Biochemist: A tyrosine in a loop, near an exposed strand, stands out at this site. The target is a dinitrogenase iron-molybdenum cofactor biosynthesis domain-containing protein from Hyphomicrobiales: MTGRIDVARVAIGTHSGVRVSEHFGQATRFEIWEVRSEGSRLVETRVNRPACGSGDDRADEIMDASVAAVADCRAVVVARIGECALTRLGKLGILAFETDDTVDDTVRQLAGYAGLFERENT

The starting design is an 81-residue minibinder: PPEIIEELRRMLEFMRHPRMRFRNRGRRSPELRVLRRLVVQVLREYGEISQEEIRAWDAMSDEELERELMRIAEELIRRAQ

Structural biologist: That tyrosine is the target's Tyr113, and a binder loop runs along the strand, Leu95 to Thr99. All structures and outcomes here are computed predictions, untested by experiment. Residues we number 40 or below are the binder's; the others are the target's. Each step modifies the parent sequence, the best design so far.

Biochemist: We begin with p.Arg19Leu + p.Asn24Glu. Arg19 forms salt bridges with target Asp101 and Asp105, while Asn24 hydrogen-bonds to the backbone of Ile94 and Ala96. Harmful or helpful?

Structural biologist: Harmful, the predictions suggest. No reliable pose emerges. Losing those polar contacts may matter, but either change could be responsible.

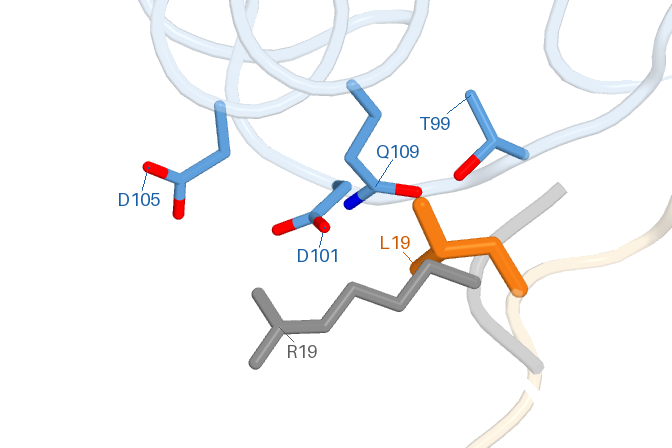
The change p.Arg19Leu on the parent's pose near target Asp101 and Asp105, with the old side chain gray, the new orange and target residues blue. Throughout, dashed lines are the polar contacts of just the one model drawn; the text follows the consensus of the predictions, so the two can differ.

Biochemist: Phe14 rests against target Gln109 and Tyr113; Arg23 bonds to Ile81's backbone and pairs with Glu98. Does p.Phe14Val + p.Arg23Phe strengthen predicted binding?

Structural biologist: No, predicted binding weakens greatly, and the placement is uncertain. Valine offers less surface and phenylalanine lacks arginine's polar group, so both may contribute.

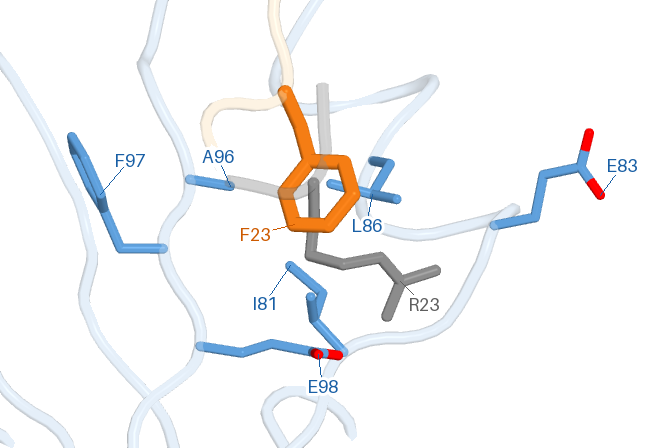
The change p.Arg23Phe near target Ile81, Leu86 and Glu98.

Biochemist: Asn24 also lies against target Leu95. Would you expect p.Asn24Met alone to loosen the hold?

Structural biologist: Yes, the modelled hold loosens, with no dependable pose. Methionine's side chain cannot donate hydrogen bonds to the target backbone, a likely cost.

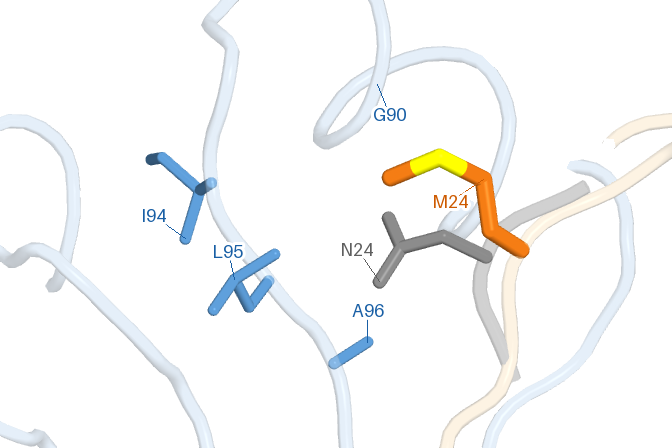
The change p.Asn24Met near target Ile94, Leu95 and Ala96.

Biochemist: Arg21 pairs with target Glu98, and Arg25 with Glu83. Does p.Arg21Lys + p.Arg25Gly harm or help?

Structural biologist: It is predicted to harm, and the contacts are unresolved. Lysine keeps the charge with a different reach, while glycine drops it and may slacken the loop.

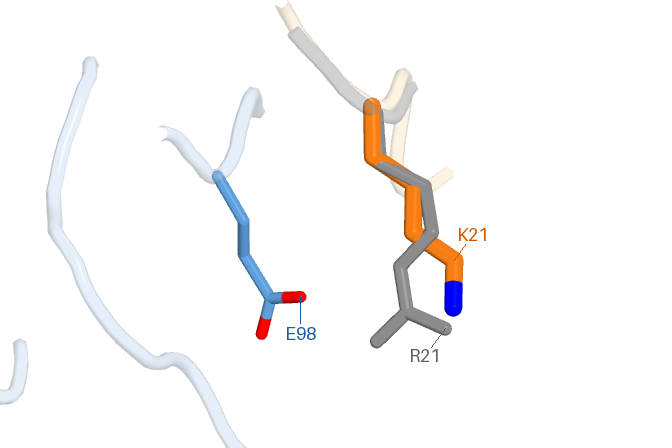
The change p.Arg21Lys beside target Glu98.

Biochemist: Met20 nestles among target Phe97, Thr99, Leu110 and Tyr113. In the second helix, Val34 touches Tyr113 and Ala114, and Val40 has no steady partner. Does p.Met20Phe + p.Val34Glu + p.Val40Leu give stronger computed binding?

Structural biologist: No, computed binding weakens. Without a trustworthy pose, I can only suspect crowding by the ring or a charge against nonpolar surface.

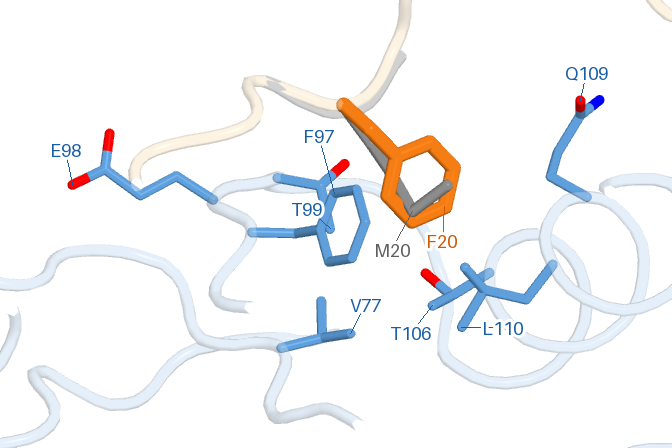
The change p.Met20Phe near target Phe97, Thr99 and Leu110.

Biochemist: Back at the asparagine bonded to the target backbone, would you expect p.Asn24Arg to loosen the grip?

Structural biologist: Yes, the predicted grip loosens, and no clear arrangement appears. Arginine can donate hydrogen bonds, but is probably too long to make these ones.

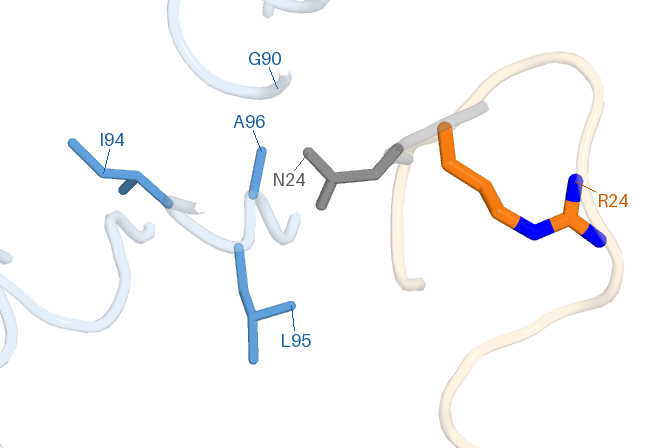
The change p.Asn24Arg near target Ile94 and Ala96.

Biochemist: And p.Asn24Glu by itself, facing that same backbone: harmful or helpful?

Structural biologist: Harmful in the predictions, even with Arg19 intact. The pose is uncertain, but charged glutamate has no side-chain hydrogen to offer backbone carbonyls, which could explain it.

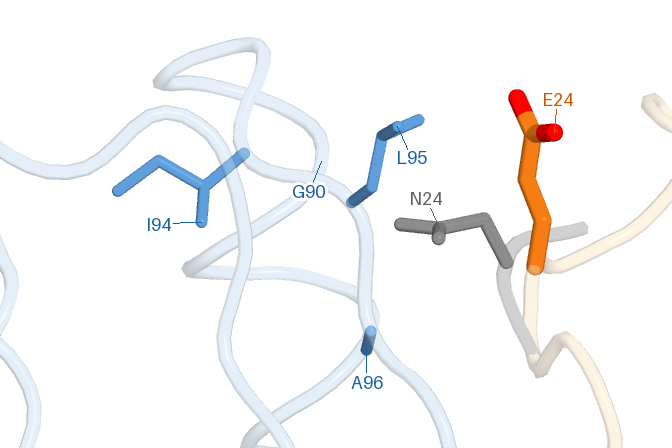
The change p.Asn24Glu near target Ile94 and Ala96.

Biochemist: Does p.Met20Ile, replacing the methionine against target Phe97 and Leu110, bring stronger predicted binding?

Structural biologist: Yes, stronger binding is predicted, and this becomes the parent sequence. Ile20 contacts Phe97, Thr106, Gln109 and Leu110, while binder Met11 gains Tyr113 and Glu31 leaves it. A branched, less flexible side chain may suit this hydrophobic patch.

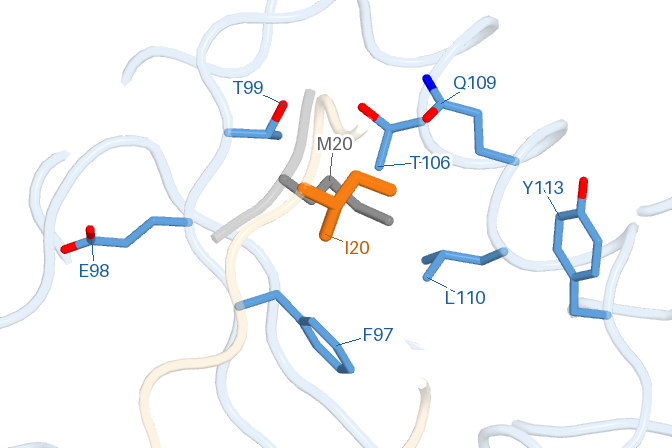
The change p.Met20Ile among target Phe97, Thr106, Gln109 and Leu110.

Biochemist: Arg10 grazes target Tyr113, and Glu31 now leans on Leu116. Would you expect p.Arg10Lys + p.Glu31Ile to loosen the hold?

Structural biologist: No, the modelled hold tightens greatly, and both changes are carried forward. Lys10 has no lasting contact, Ile31 only brushes Phe97 and Leu116, and binder Arg33 gains a hydrogen bond to Leu116's backbone. Removing a charge beside hydrophobic residues may help, but these contacts hardly explain so large a gain, and neither change is isolated.

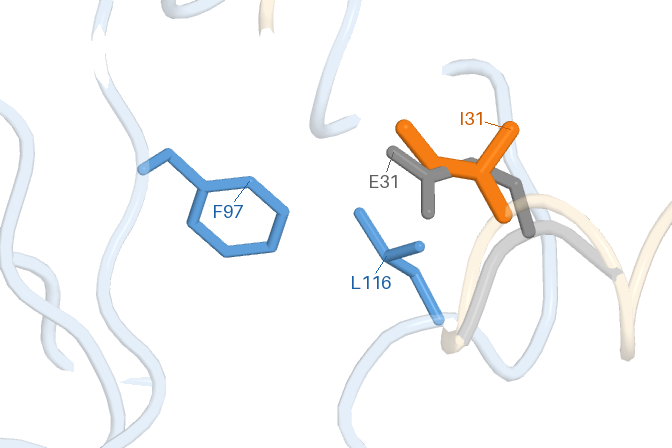
The change p.Glu31Ile near target Phe97 and Leu116.

Biochemist: Met11 touches target Tyr113, and Arg19 pairs with Asp101. Is p.Met11Phe + p.Arg19Tyr harmful or helpful?

Structural biologist: Harmful, as modelled. Phe11 still meets Tyr113, and Tyr19 keeps a backbone hydrogen bond to Thr99. However, the salt bridge disappears, as does Arg33's bond to Leu116, and those losses may be the cause.

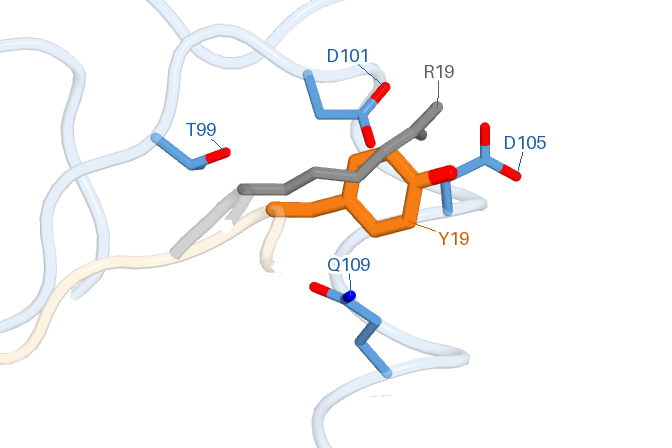
The change p.Arg19Tyr near target Thr99, Asp101 and Gln109.

Biochemist: Arg25 lies against target Glu83 in a salt bridge. Does p.Arg25Ala strengthen computed binding?

Structural biologist: No, computed binding weakens. Alanine makes no steady contact, suggesting that the charge pair is useful.

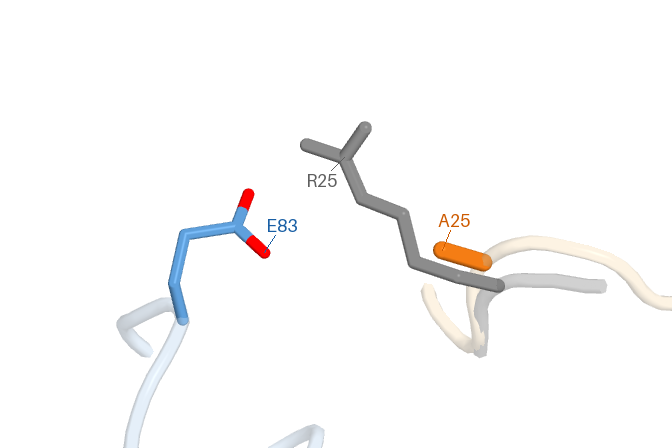
The change p.Arg25Ala beside target Glu83.

Biochemist: Would you expect p.Arg25Ala + p.Arg28Ser to loosen the hold? The additional arginine only skims target Glu120.

Structural biologist: Yes, the predicted hold loosens sharply. Neither new residue engages the target, Met11 loses Tyr113, and Arg33 loses its bond to Leu116. Given the previous step, Arg28 seems to matter more than its light contact implies, perhaps through longer-range attraction.

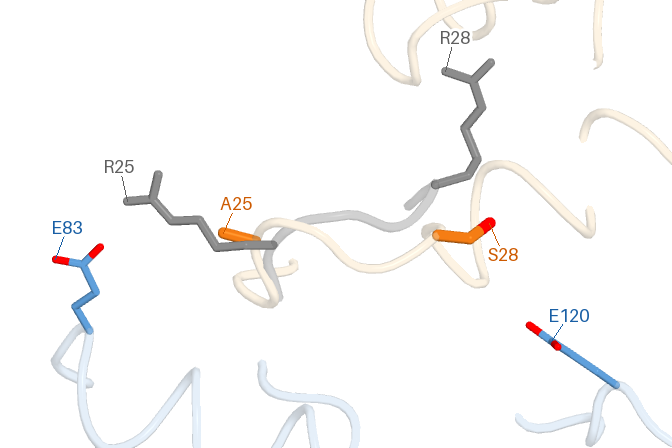
The changes p.Arg25Ala + p.Arg28Ser near target Glu83 and Glu120.

Biochemist: Phe14 meets target Gln109 and Tyr113, Phe22 covers Leu95 and Phe97, and Arg37 just reaches Ala114 and Gly115. Is p.Phe14Ala + p.Phe22Met + p.Arg37Trp harmful or helpful?

Structural biologist: Very harmful, by prediction, with no credible pose. Lost aromatic packing or the bulky tryptophan could be responsible.

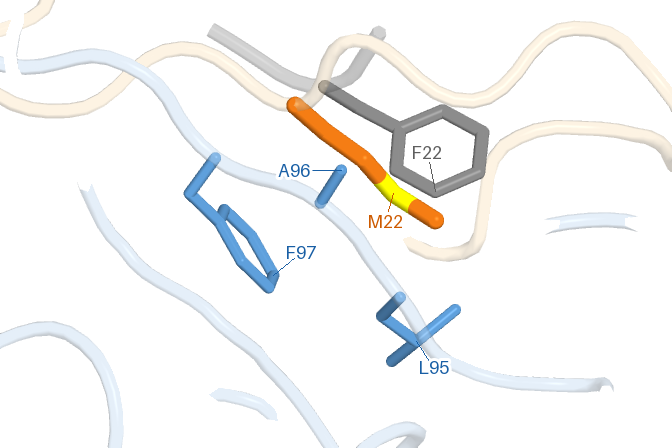
The change p.Phe22Met near target Leu95 and Phe97.

Biochemist: Asn24 still bonds to target Ile94 and Ala96. Does p.Asn24Phe improve modelled binding?

Structural biologist: No, modelled binding weakens. The ring merely grazes Leu86, those hydrogen bonds vanish, and the binder shifts. As with the other replacements, the short amide seems to be what is missing.

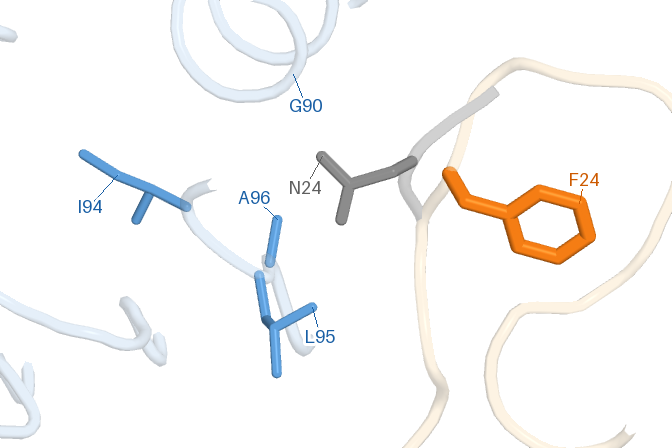
The change p.Asn24Phe near target Ile94, Leu95 and Ala96.

Biochemist: Would you expect p.Arg19Val alone, replacing the partner of target Asp101, to loosen the grip?

Structural biologist: Yes, the computed grip loosens. Valine retains the backbone bond to Thr99 and touches Asp101 and Gln109, but forms no salt bridge; some contacts with Tyr113 and Leu116 also go. Packing apparently cannot replace the charge.

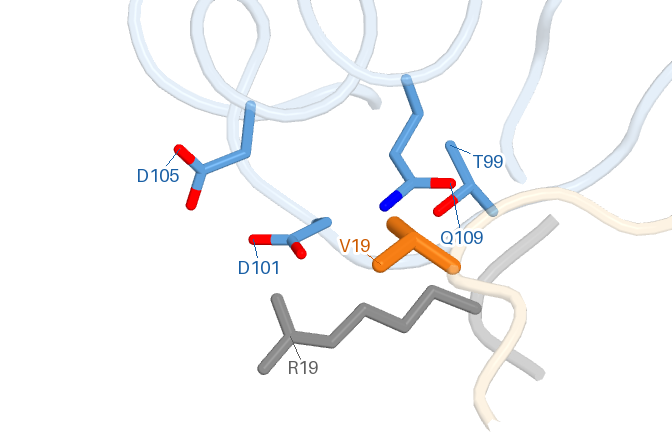
The change p.Arg19Val near target Thr99, Asp101 and Gln109.

Biochemist: With Met11 on target Tyr113 and Phe22 on Leu95 and Phe97, does p.Met11Gln + p.Phe22Tyr bring stronger predicted binding?

Structural biologist: No, predicted binding is far weaker. Gln11 adds hydrogen bonds to the backbone of Gly112 and Ala114, but the binder moves, Tyr22 lacks the Leu95 contact, and Arg25 loses its salt bridge. The new bonds seemingly cannot repay that disruption, whichever change causes it.

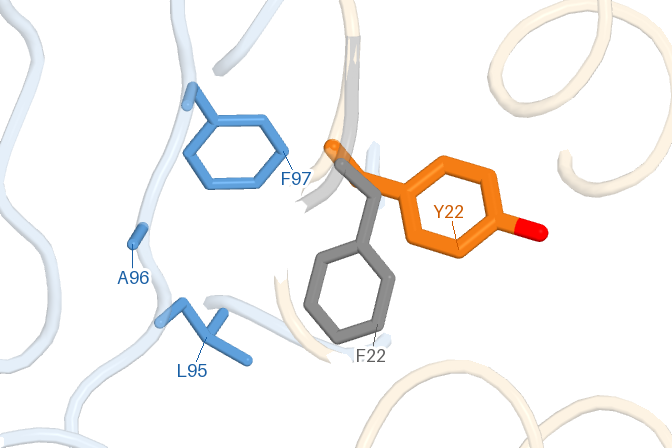
The change p.Phe22Tyr near target Leu95 and Phe97.

Biochemist: Ile20 contacts target Phe97, Gln109 and Leu110; Arg21 holds Glu98 by backbone and side chain; Arg28 brushes Glu120. Would you expect p.Ile20Val + p.Arg21Met + p.Arg28Pro to loosen the hold?

Structural biologist: Yes, the modelled hold loosens greatly, leaving no reliable placement. Lost positive charges or proline's constraint on the loop might explain it, though no change can be singled out.

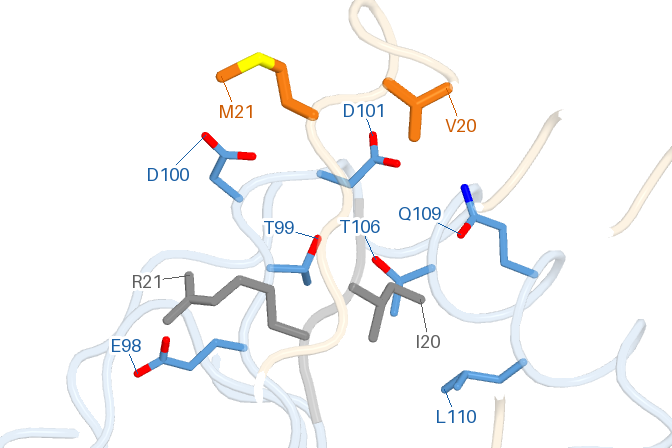
The changes p.Ile20Val + p.Arg21Met on the parent's pose near target Glu98, Thr99 and Leu110.

Biochemist: Is p.Ile20Leu, in that same patch by target Phe97, harmful or helpful?

Structural biologist: Neither, the predictions suggest, so the parent sequence keeps isoleucine. Leucine touches Phe97, Thr99 and Leu110; the patch seems to accept either branching pattern.

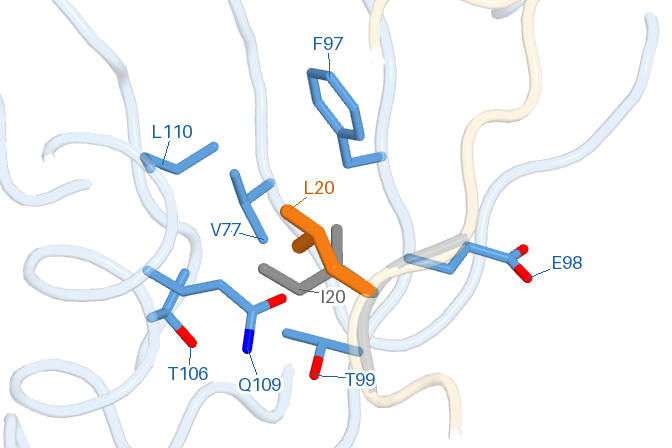
The change p.Ile20Leu among target Phe97, Thr99 and Leu110.

Biochemist: Phe14 rests on target Gln109 and Tyr113, Pro18 has no steady partner, and Ile20 occupies that patch. Does p.Phe14Leu + p.Pro18Thr + p.Ile20Val strengthen computed binding?

Structural biologist: Yes, computed binding strengthens, and all three are kept. Leu14 meets Gly112 and Tyr113, Thr18 hydrogen-bonds to Tyr113, and Val20 sits against Phe97, Thr99 and Leu110. Binder Met15 also reaches Tyr113. Surrounding the tyrosine more fully may explain the gain, but the credit belongs to the set.

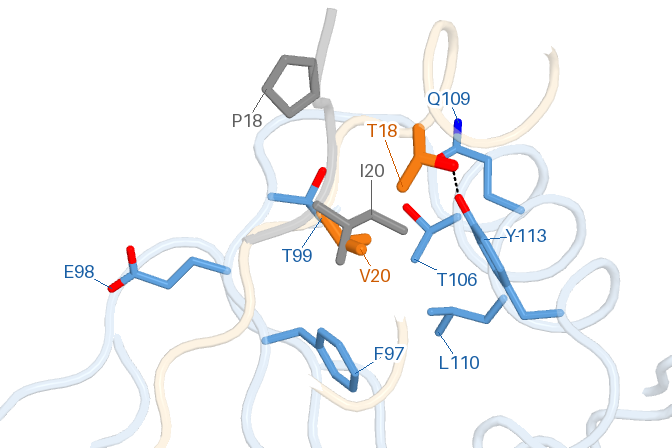
The changes p.Pro18Thr + p.Ile20Val near target Phe97, Leu110 and Tyr113.

Biochemist: Which design comes out best overall?

Structural biologist: That one, predicted to bind far better than the start. It carries p.Arg10Lys + p.Phe14Leu + p.Pro18Thr + p.Met20Val + p.Glu31Ile: PPEIIEELRKMLELMRHTRVRFRNRGRRSPILRVLRRLVVQVLREYGEISQEEIRAWDAMSDEELERELMRIAEELIRRAQ

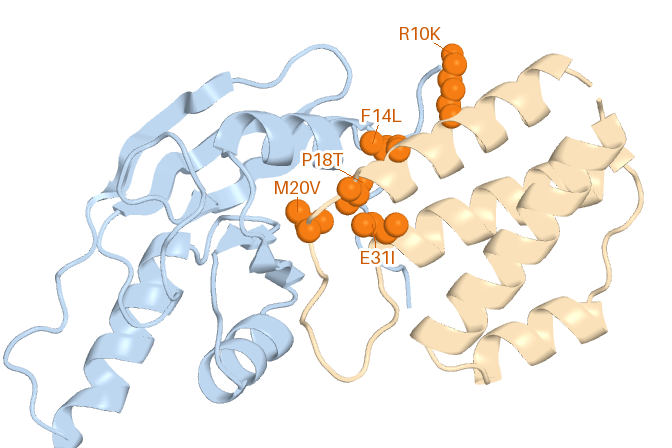
The final complex, with the target pale blue, the binder pale orange and side chains that differ from the start as orange spheres.

Biochemist: So what does this target want from a binder?

Structural biologist: The predictions favor a loop paired with the target's strand, the backbones of Arg21 and Arg23 bonding to Glu98 and Ala96. Arginines at binder positions 19, 21, 23 and 25 complement the acidic Asp101, Glu98 and Glu83, with the clearest evidence for 19 and 25. Asn24 supplies a short amide for the target backbone and outperforms every replacement tried.

For the hydrophobic surface around Phe97, they favor a branched aliphatic residue at 20, with Phe22 retained. Around Tyr113, the best design places nonpolar Met11, Leu14, Met15, Ile31 and Val34, plus a hydrogen bond from Thr18, although their separate contributions are unknown.

They argue against replacing Asn24 or stripping the loop's arginines, probably including Arg28. More tentatively, since these come only in combinations, they disfavor a ring at 20, an acid at 34, and methionine or tyrosine at 22.